# Editing an antibody against a Rhodococcus HutD family protein

The starting design was an antibody Fv modelled against a HutD family protein from Rhodococcus.

Target: MPTPIEIVHHEDRTRVPWKNGAGFTEEIAVDDAWRISVADLGADPTLFSAFAGRARVFTVIGDFGVTFEIDGQPTSIAPLEPFPFDGALTPTCVPDGPTKAFNIMVDDASRAATVQRVDLTEQSVTTDPDAVTAVYVHLGRAGDAGPGDCLLVRHESIEIAGTATVLVAVIREIRHRMPEATAEQAPASH

Starting design: VH: QVQLVQSGAEVKKPGASVKVSCKGSGYTFTAYYMHWVRQAPGQRLEWIGEIRPKDGEPYYNQKFKGRVTLTVDISASTAYMELSSLRSEDTAVYYCARSPYIPGYFYPLAVWGQGTLVTVSS VL: DVVMTQSPLSLPVTPGEPASISCRSSQSAKFNGFPNGLNWYLQKPGQSPQLLIYGVSKRASGVPDRFSGSGSGTDFTLKISRVEAEDVGVYYCMQTNDTSDTFGQGTKVEIK

Co-folded model of the target and the binder:
Amino acid sequence: MPTPIEIVHHEDRTRVPWKNGAGFTEEIAVDDAWRISVADLGADPTLFSAFAGRARVFTVIGDFGVTFEIDGQPTSIAPLEPFPFDGALTPTCVPDGPTKAFNIMVDDASRAATVQRVDLTEQSVTTDPDAVTAVYVHLGRAGDAGPGDCLLVRHESIEIAGTATVLVAVIREIRHRMPEATAEQAPASH
Amino acid sequence: QVQLVQSGAEVKKPGASVKVSCKGSGYTFTAYYMHWVRQAPGQRLEWIGEIRPKDGEPYYNQKFKGRVTLTVDISASTAYMELSSLRSEDTAVYYCARSPYIPGYFYPLAVWGQGTLVTVSS
Amino acid sequence: DVVMTQSPLSLPVTPGEPASISCRSSQSAKFNGFPNGLNWYLQKPGQSPQLLIYGVSKRASGVPDRFSGSGSGTDFTLKISRVEAEDVGVYYCMQTNDTSDTFGQGTKVEIK
Repeated sequence: MPTPIEIVHHEDRTRVPWKNGAGFTEEIAVDDAWRISVADLGADPTLFSAFAGRARVFTVIGDFGVTFEIDGQPTSIAPLEPFPFDGALTPTCVPDGPTKAFNIMVDDASRAATVQRVDLTEQSVTTDPDAVTAVYVHLGRAGDAGPGDCLLVRHESIEIAGTATVLVAVIREIRHRMPEATAEQAPASH
Repeated sequence: QVQLVQSGAEVKKPGASVKVSCKGSGYTFTAYYMHWVRQAPGQRLEWIGEIRPKDGEPYYNQKFKGRVTLTVDISASTAYMELSSLRSEDTAVYYCARSPYIPGYFYPLAVWGQGTLVTVSS
Repeated sequence: DVVMTQSPLSLPVTPGEPASISCRSSQSAKFNGFPNGLNWYLQKPGQSPQLLIYGVSKRASGVPDRFSGSGSGTDFTLKISRVEAEDVGVYYCMQTNDTSDTFGQGTKVEIK
């Protein structure tokens, strides 16, 4: 019986070098409004590119954490610790050693995204039919997906189970707080 | 050094308006939300609203509906909060605070201004 | 309307001893359909608030590891494993949802 789960195996992805030569990116899945990828980072400091109009979630999936320098302020990012930031920023990434990152980018006017670490031995994940859900397998297995593989579920309600540590990325339509239009002609409408 | 520097203390009469400024420096002003929070003497912190400097779109706590206006001047890296029809209950320290703009995530208020005392007395 | 309730409202402590502050939300809050963000702030006497904990359990930059946060759903806890004199002040929880940011009443921590 066919399942609505697509598995993107790590060996089927194409490595594309960065234009500065400091690392590689493998695309897991892409849409006009979002992109899911893995970046292969070296050990040397590198400046990240700006992606104005995108929100990003950066999660280290290798053995070595990194330090981001943003506006002169260092922030340490440990493995499996999701770090969201505005894509217009250009952090300098300083790895503690050669490592990898799981990246989500979304159009920040139309999409919202989160990434969460989940231990599937403690709980299953039920996907939301109003969302795109990506389950990156860090350790262990979820069905036919092993370490480095990513399950992709698009707008279906599916239970994902296994014996794995995973990153669960959820992408959905953005729901803004409603601007308060007042008698004073609130300035918010553009 | 990331800083938020606010305008000085104000003394106002009931019925007047006040406009408090908050100048950000040391960071990319348009990459973060600016929030406004107040604290009346001996009271809890109270969120007033937020504004996205990149597009100037404000969102207000319903409690302040019709009395508060949030604006930004991107070229000056400055946010403004104007509160009208002041009452004695509006006597408070008013803070600006910066949070990341990241749809789908919570808004930690990681950087705060020094506060602006607004006193409303007859 | 979200109501955030802190307990206790006043917490006298002896230096070197642990302390625990509870924060309860009247409803589970979501932002864009995602889990709520629960943050903790400290306002030391005469100062602006400072961020201690974000995302329930993550320490802000420069915050000592004696501070820890935990919880889920509507119930959250801030713990100080060994209170120091510099930890005095008022502690606030705050949550974000699709309509508002809401602070708790505050817990005043002071040395006995």

With each chain numbered sequentially, heavy-chain I102, P103 and Y105 of CDR-H3 lay against target strands around P84 and A112 to V115, beside light-chain F34. Heavy-chain R52 and K54 formed salt bridges with target D108, while heavy-chain E50 and light-chain D101 paired with target R177.

All structures and outcomes here were computed, and none was confirmed by experiment. Each step edited the current lead, and its edits were kept only if the prediction improved.

## Step 1

With heavy-chain G26->P and Y32->H and light-chain F34->R, computed binding went down sharply. The model could no longer place the antibody reliably. Both heavy-chain positions had only grazed the target, whereas F34 had rested on target A112, A113, T114, V170 and R172. An arginine there may have lost hydrophobic packing and repelled R172.

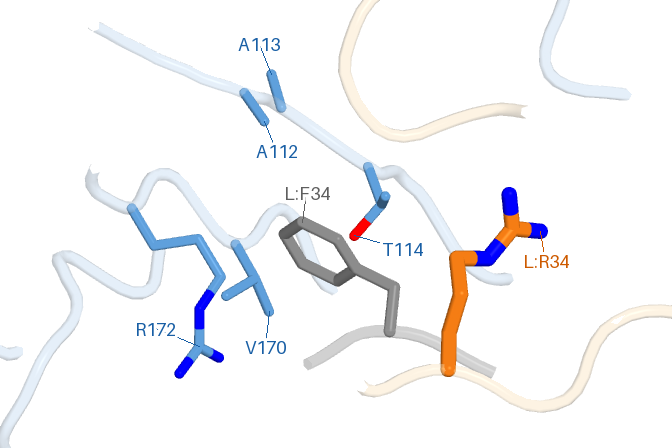
Light-chain F34->R, with the old side chain gray, the new one orange, and target A112, A113, T114, V170 and R172 blue. Dashes in these pictures mark polar contacts in a single prediction; the text goes by what most predictions agree on, which may be fewer bonds.

## Step 2

Heavy-chain Y27->W and E50->F with light-chain D101->T were predicted to be harmful. The pose became uncertain. E50 and D101 had both formed salt bridges with target R177, so losing their charges was a plausible cause, although Y27, against target D71, also grew.

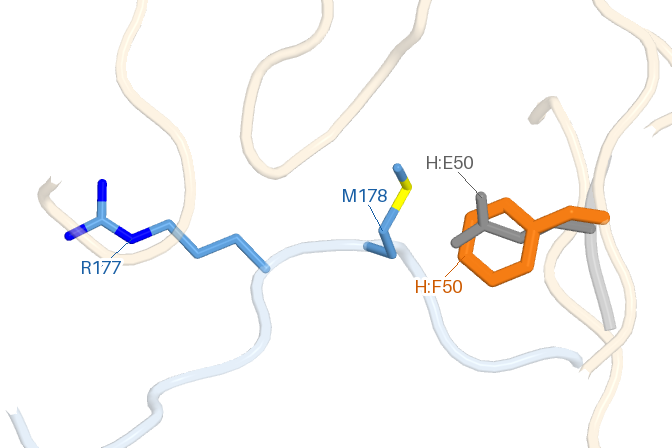
Heavy-chain E50->F beside target R177 and M178.

## Step 3

After heavy-chain T28->I, E57->D and Y105->L, predicted affinity fell steeply. No dependable pose emerged. T28 had contacted target D71 and L89, while Y105 had covered target V57, P84 and T114 and hydrogen-bonded to the V115 backbone. Leucine lacks tyrosine's ring and hydroxyl, but its effect was not isolated.

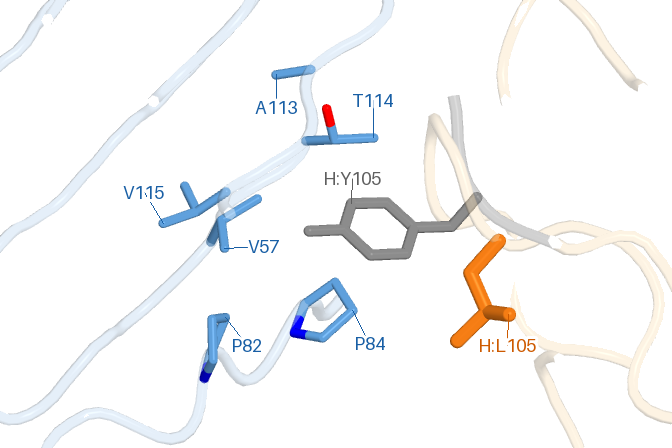
Heavy-chain Y105->L among target V57, P84, T114 and V115.

## Step 4

Heavy-chain Y101->N, Y105->V and Y107->A were favored by the calculation, and this variant became the current lead. Shrinking these CDR-H3 tyrosines moved position 101's hydrogen bond from the target D108 backbone to target D86. V105 kept little contact, and heavy-chain P103 lost its bond to target A113. The new amide-to-carboxylate bond may have helped, but the contacts did not fully explain the gain.

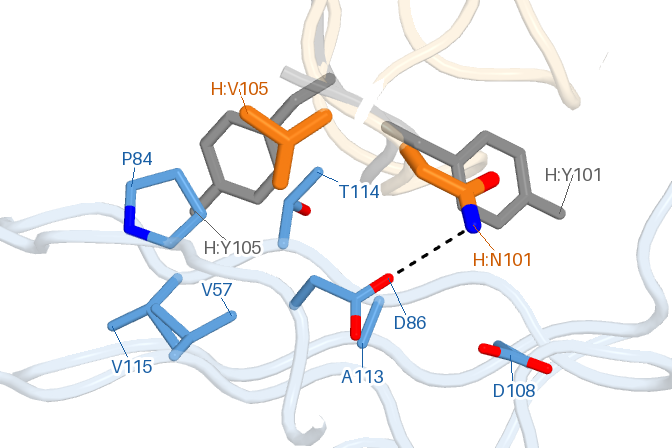
Heavy-chain Y105->V and Y101->N near target P84, D86, D108 and T114.

## Step 5

Heavy-chain F106->P and light-chain D98->E were predicted to stabilize the complex, and both were carried forward. Position 106 had no lasting target contact before or after, and position 98 gave up its salt bridge to target R175 and backbone bond to M178. The contacts left the gain unexplained, though proline may have stiffened CDR-H3 usefully.

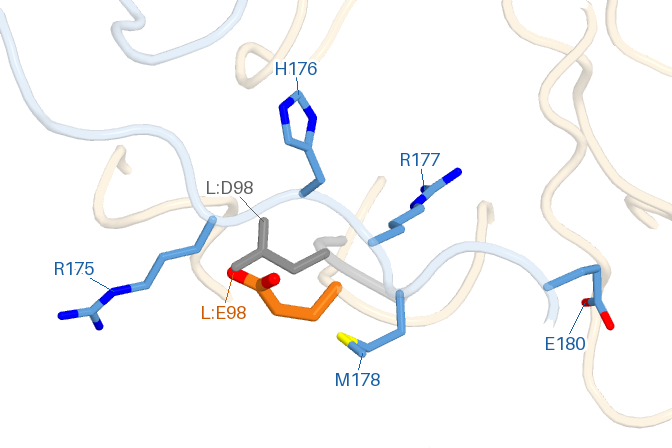
Light-chain D98->E beside target R175, R177 and M178.

## Step 6

Heavy-chain G26->I and A31->L, both in CDR-H1, were strongly disfavored by the calculation. The antibody's placement was unresolved. A31 had fitted against target D86 and L89, where leucine may have been too large, and replacing G26 could have strained the loop.

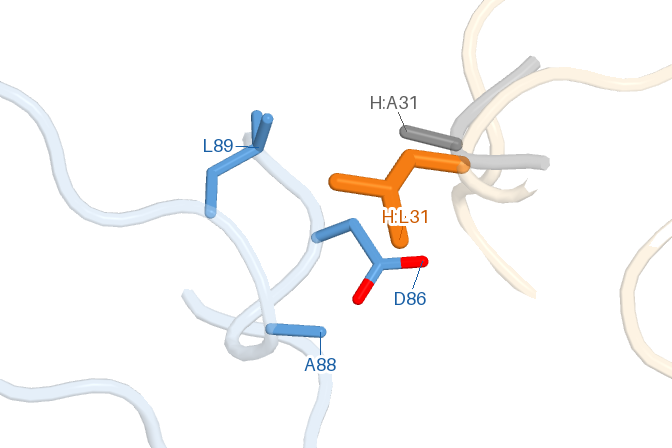
Heavy-chain A31->L beside target D86, A88 and L89.

## Step 7

With heavy-chain Y32->G and G104->I and light-chain G33->E, computed binding went far down. No trustworthy pose remained, although all three original residues had only brushed the target. G104 had sat near target A112 and I174, and G33 near target R172; perhaps these glycines allowed turns that larger residues resisted.

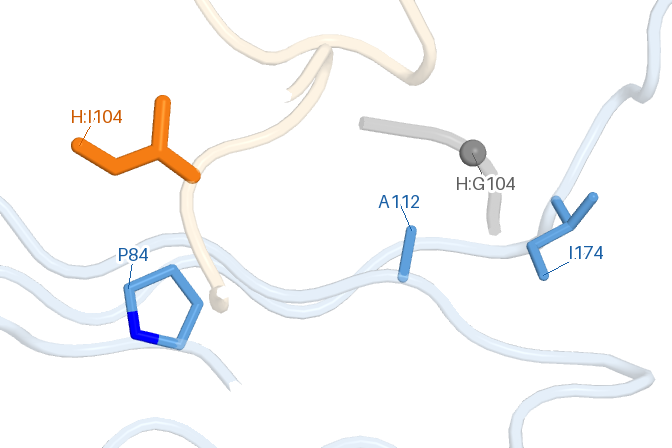
Heavy-chain G104->I laid onto the earlier pose, near target P84, A112 and I174.

## Step 8

Heavy-chain G104->V and light-chain E98->L were predicted to destabilize the complex greatly. The model settled on no clear arrangement. A branched residue at 104 may again have distorted CDR-H3, while leucine removed a negative charge near target R175 and R177.

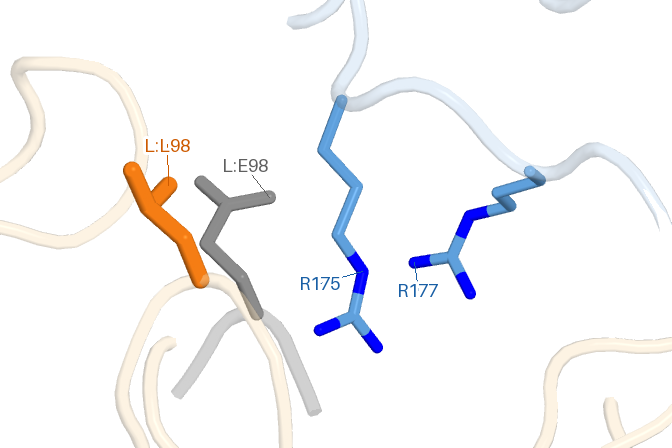
Light-chain E98->L near target R175 and R177.

## Step 9

After heavy-chain T28->S and Y59->F and light-chain N97->E, predicted affinity fell. F59 and E97 preserved the earlier contacts around target R177. S28 kept its backbone bond to target D71 but lost the side-chain bond and the packing against target L89, suggesting that threonine's methyl group had both filled space and oriented the hydroxyl.

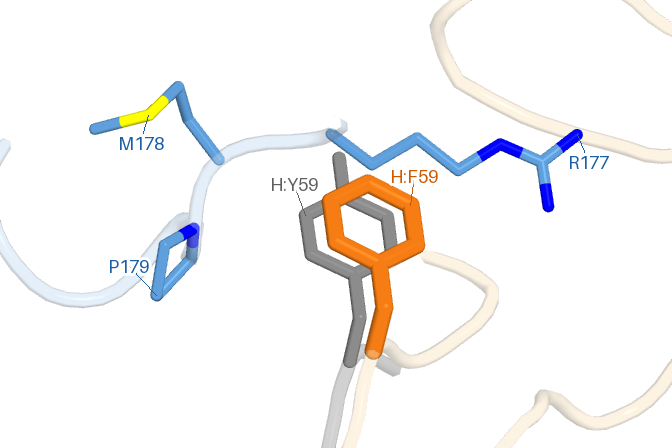
Heavy-chain Y59->F beside target R177, M178 and P179.

## Step 10

Heavy-chain T28->D with light-chain G33->N and F34->V was predicted to be very harmful. The complex could not be modelled with confidence. Aspartate at 28 would have faced the like-charged target D71, and valine was probably too short to cover the target patch around A112 and V170.

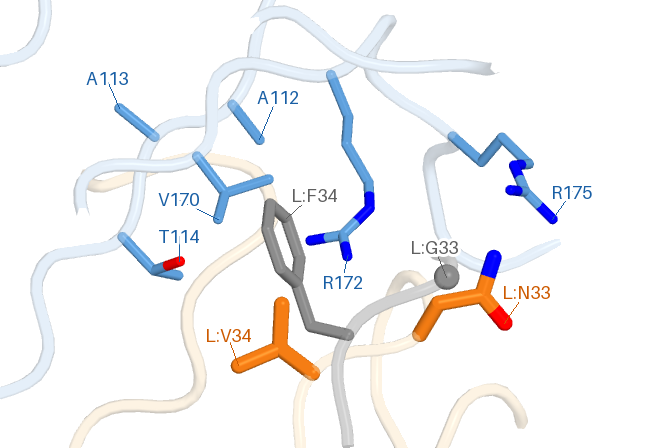
Light-chain F34->V and G33->N near target A112, T114, V170 and R172.

## Step 11

With light-chain N32->Y, F34->L and E98->Y, computed binding went down markedly. Both tyrosines lay against target R175 and made backbone hydrogen bonds, but L34 retained only target T114 from phenylalanine's broad footprint. Heavy-chain P103 also left target D108. The new loop contacts apparently could not offset the lost packing.

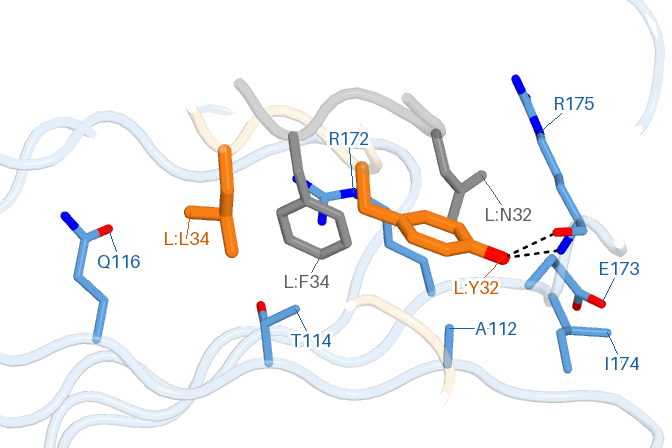
Light-chain N32->Y and F34->L near target T114, R172 and R175, with the old binder laid onto the new pose.

## Step 12

Heavy-chain Y27->F with light-chain N32->D and F34->W was heavily disfavored by the calculation. The pose was left in doubt. N32 had hydrogen-bonded to the backbone of target E173 and R175, and aspartate lacks the amide's donor group. Tryptophan, though aromatic, may have overfilled the site at 34.

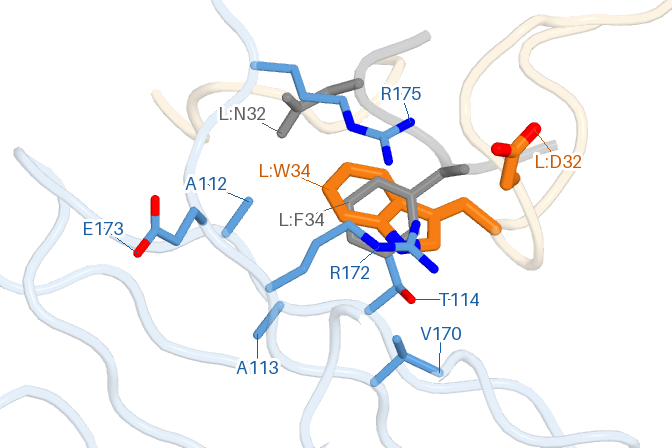
Light-chain F34->W and N32->D near target V170, R172, E173 and R175.

## Step 13

Following heavy-chain E50->D and N101->H and light-chain S100->R, predicted affinity fell sharply. D50 still paired with target R177, and H101 still bonded to target D86, though without asparagine's packing. R100 traded a backbone bond to R177 for a salt bridge with target E180. These modest changes did not explain so large a drop.

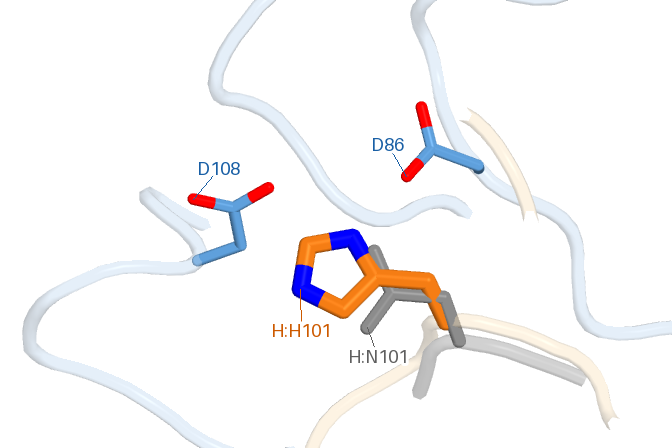
Heavy-chain N101->H beside target D86 and D108.

## Step 14

Heavy-chain P103->Y and V105->W were predicted to destabilize the complex severely. W105 added contacts with target V57, P84 and A113, but position 103 exchanged target D108 for I174, and light-chain N32 lost packing against target R175. Losing proline's constraint on the loop may have outweighed the added surface.

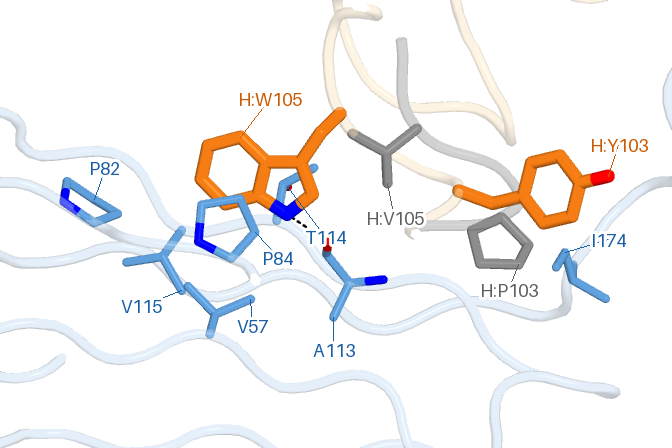
Heavy-chain V105->W and P103->Y among target V57, P84, T114 and I174.

## Step 15

With heavy-chain A31->G and light-chain N32->Y and F34->L, computed binding went down steeply. No reliable placement was found. Glycine removed the methyl group facing target D86 and L89, and the light-chain pair recurred from step 11, adding suspicion without separating its two edits.

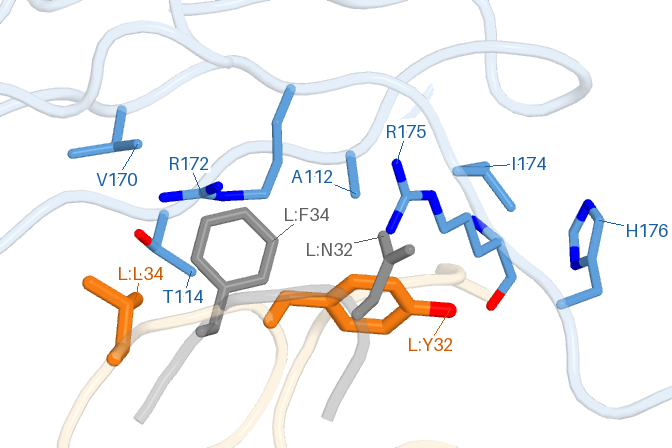
Light-chain N32->Y and F34->L laid onto the earlier pose, near target T114, V170, R172 and R175.

## Step 16

After heavy-chain I102->V, V105->Y and P108->G, predicted affinity rose, making this the current lead. The antibody shifted. V102 kept target A55, P84 and F85, while the restored Y105 reached beyond target T114 to V57 and P84. Heavy-chain R52 and N101 gained hydrogen bonds to target D108, although some light-chain contacts with target I174, R175 and R177 disappeared. The ring probably improved packing, and G108, without steady contact itself, may have let CDR-H3 resettle.

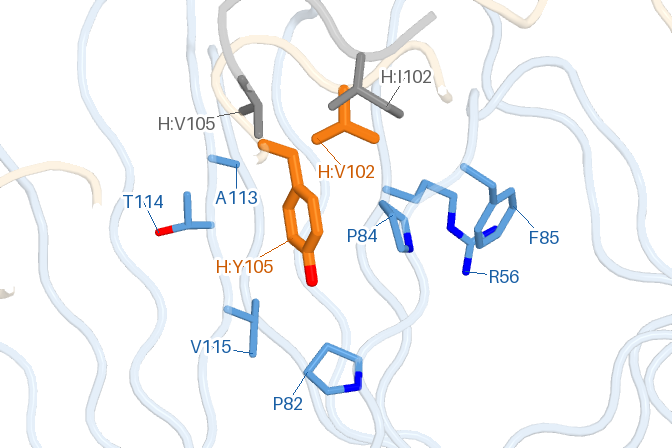
Heavy-chain I102->V and V105->Y near target P84, F85, T114 and V115.

## Step 17

Heavy-chain V102->I and G104->V with light-chain F34->L were predicted to be very harmful. The pose moved: V104 took up target A55, V57 and P84, while I102 lost steady contact. L34 again held only target T114, and light-chain E98 lost a salt bridge to target R172. Since isoleucine had fitted at 102 earlier, the other edits were likelier causes.

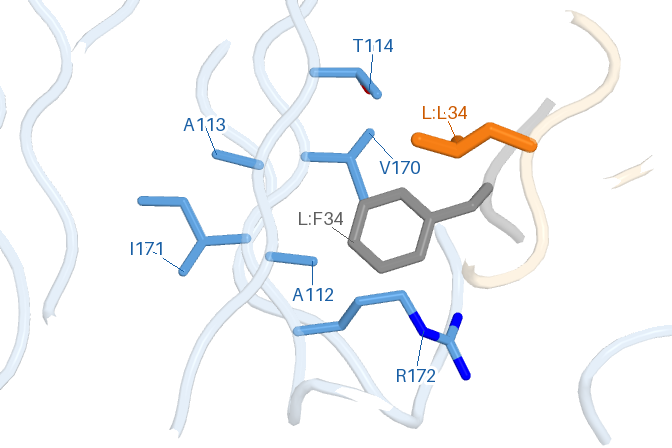
Light-chain F34->L beside target A112, T114, V170 and R172.

## The final design and what the predictions favored

The best design came from step 16, with predicted binding far above the start. It carried heavy-chain Y101->N, I102->V, F106->P, Y107->A and P108->G, plus light-chain D98->E.

Final design: VH: QVQLVQSGAEVKKPGASVKVSCKGSGYTFTAYYMHWVRQAPGQRLEWIGEIRPKDGEPYYNQKFKGRVTLTVDISASTAYMELSSLRSEDTAVYYCARSPNVPGYPAGLAVWGQGTLVTVSS VL: DVVMTQSPLSLPVTPGEPASISCRSSQSAKFNGFPNGLNWYLQKPGQSPQLLIYGVSKRASGVPDRFSGSGSGTDFTLKISRVEAEDVGVYYCMQTNETSDTFGQGTKVEIK

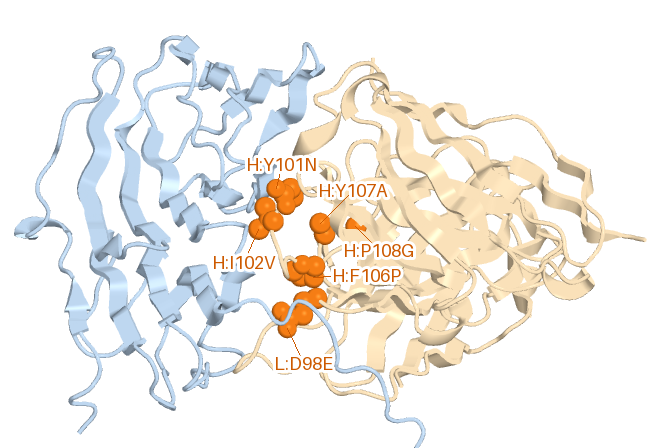
The whole final complex, with the target pale blue, the binder pale orange, and side chains that differ from the start as orange spheres.

The predictions favored hydrophobic cover over the target's strands: light-chain F34 on target A112, T114, V170 and R172, a branched aliphatic residue at heavy-chain 102 on target A55, P84 and F85, and heavy-chain P103 on target A112 and I174. Tyrosine suited heavy-chain 105, over target V57, P84 and T114, although one lead had managed with valine.

Around this core, they favored hydrogen-bond donors and positive charges facing the target's acids: heavy-chain T28 at target D71, and heavy-chain R52, K54 and N101 around target D86 and D108. Acidic light-chain E98 complemented target R172.

Because edits always came in groups, the cautions remained inferences. The calculation disfavored every variant that replaced light-chain F34, G33 or N32, put a branched side chain at heavy-chain G104, replaced heavy-chain T28, or made heavy-chain A31 larger or smaller.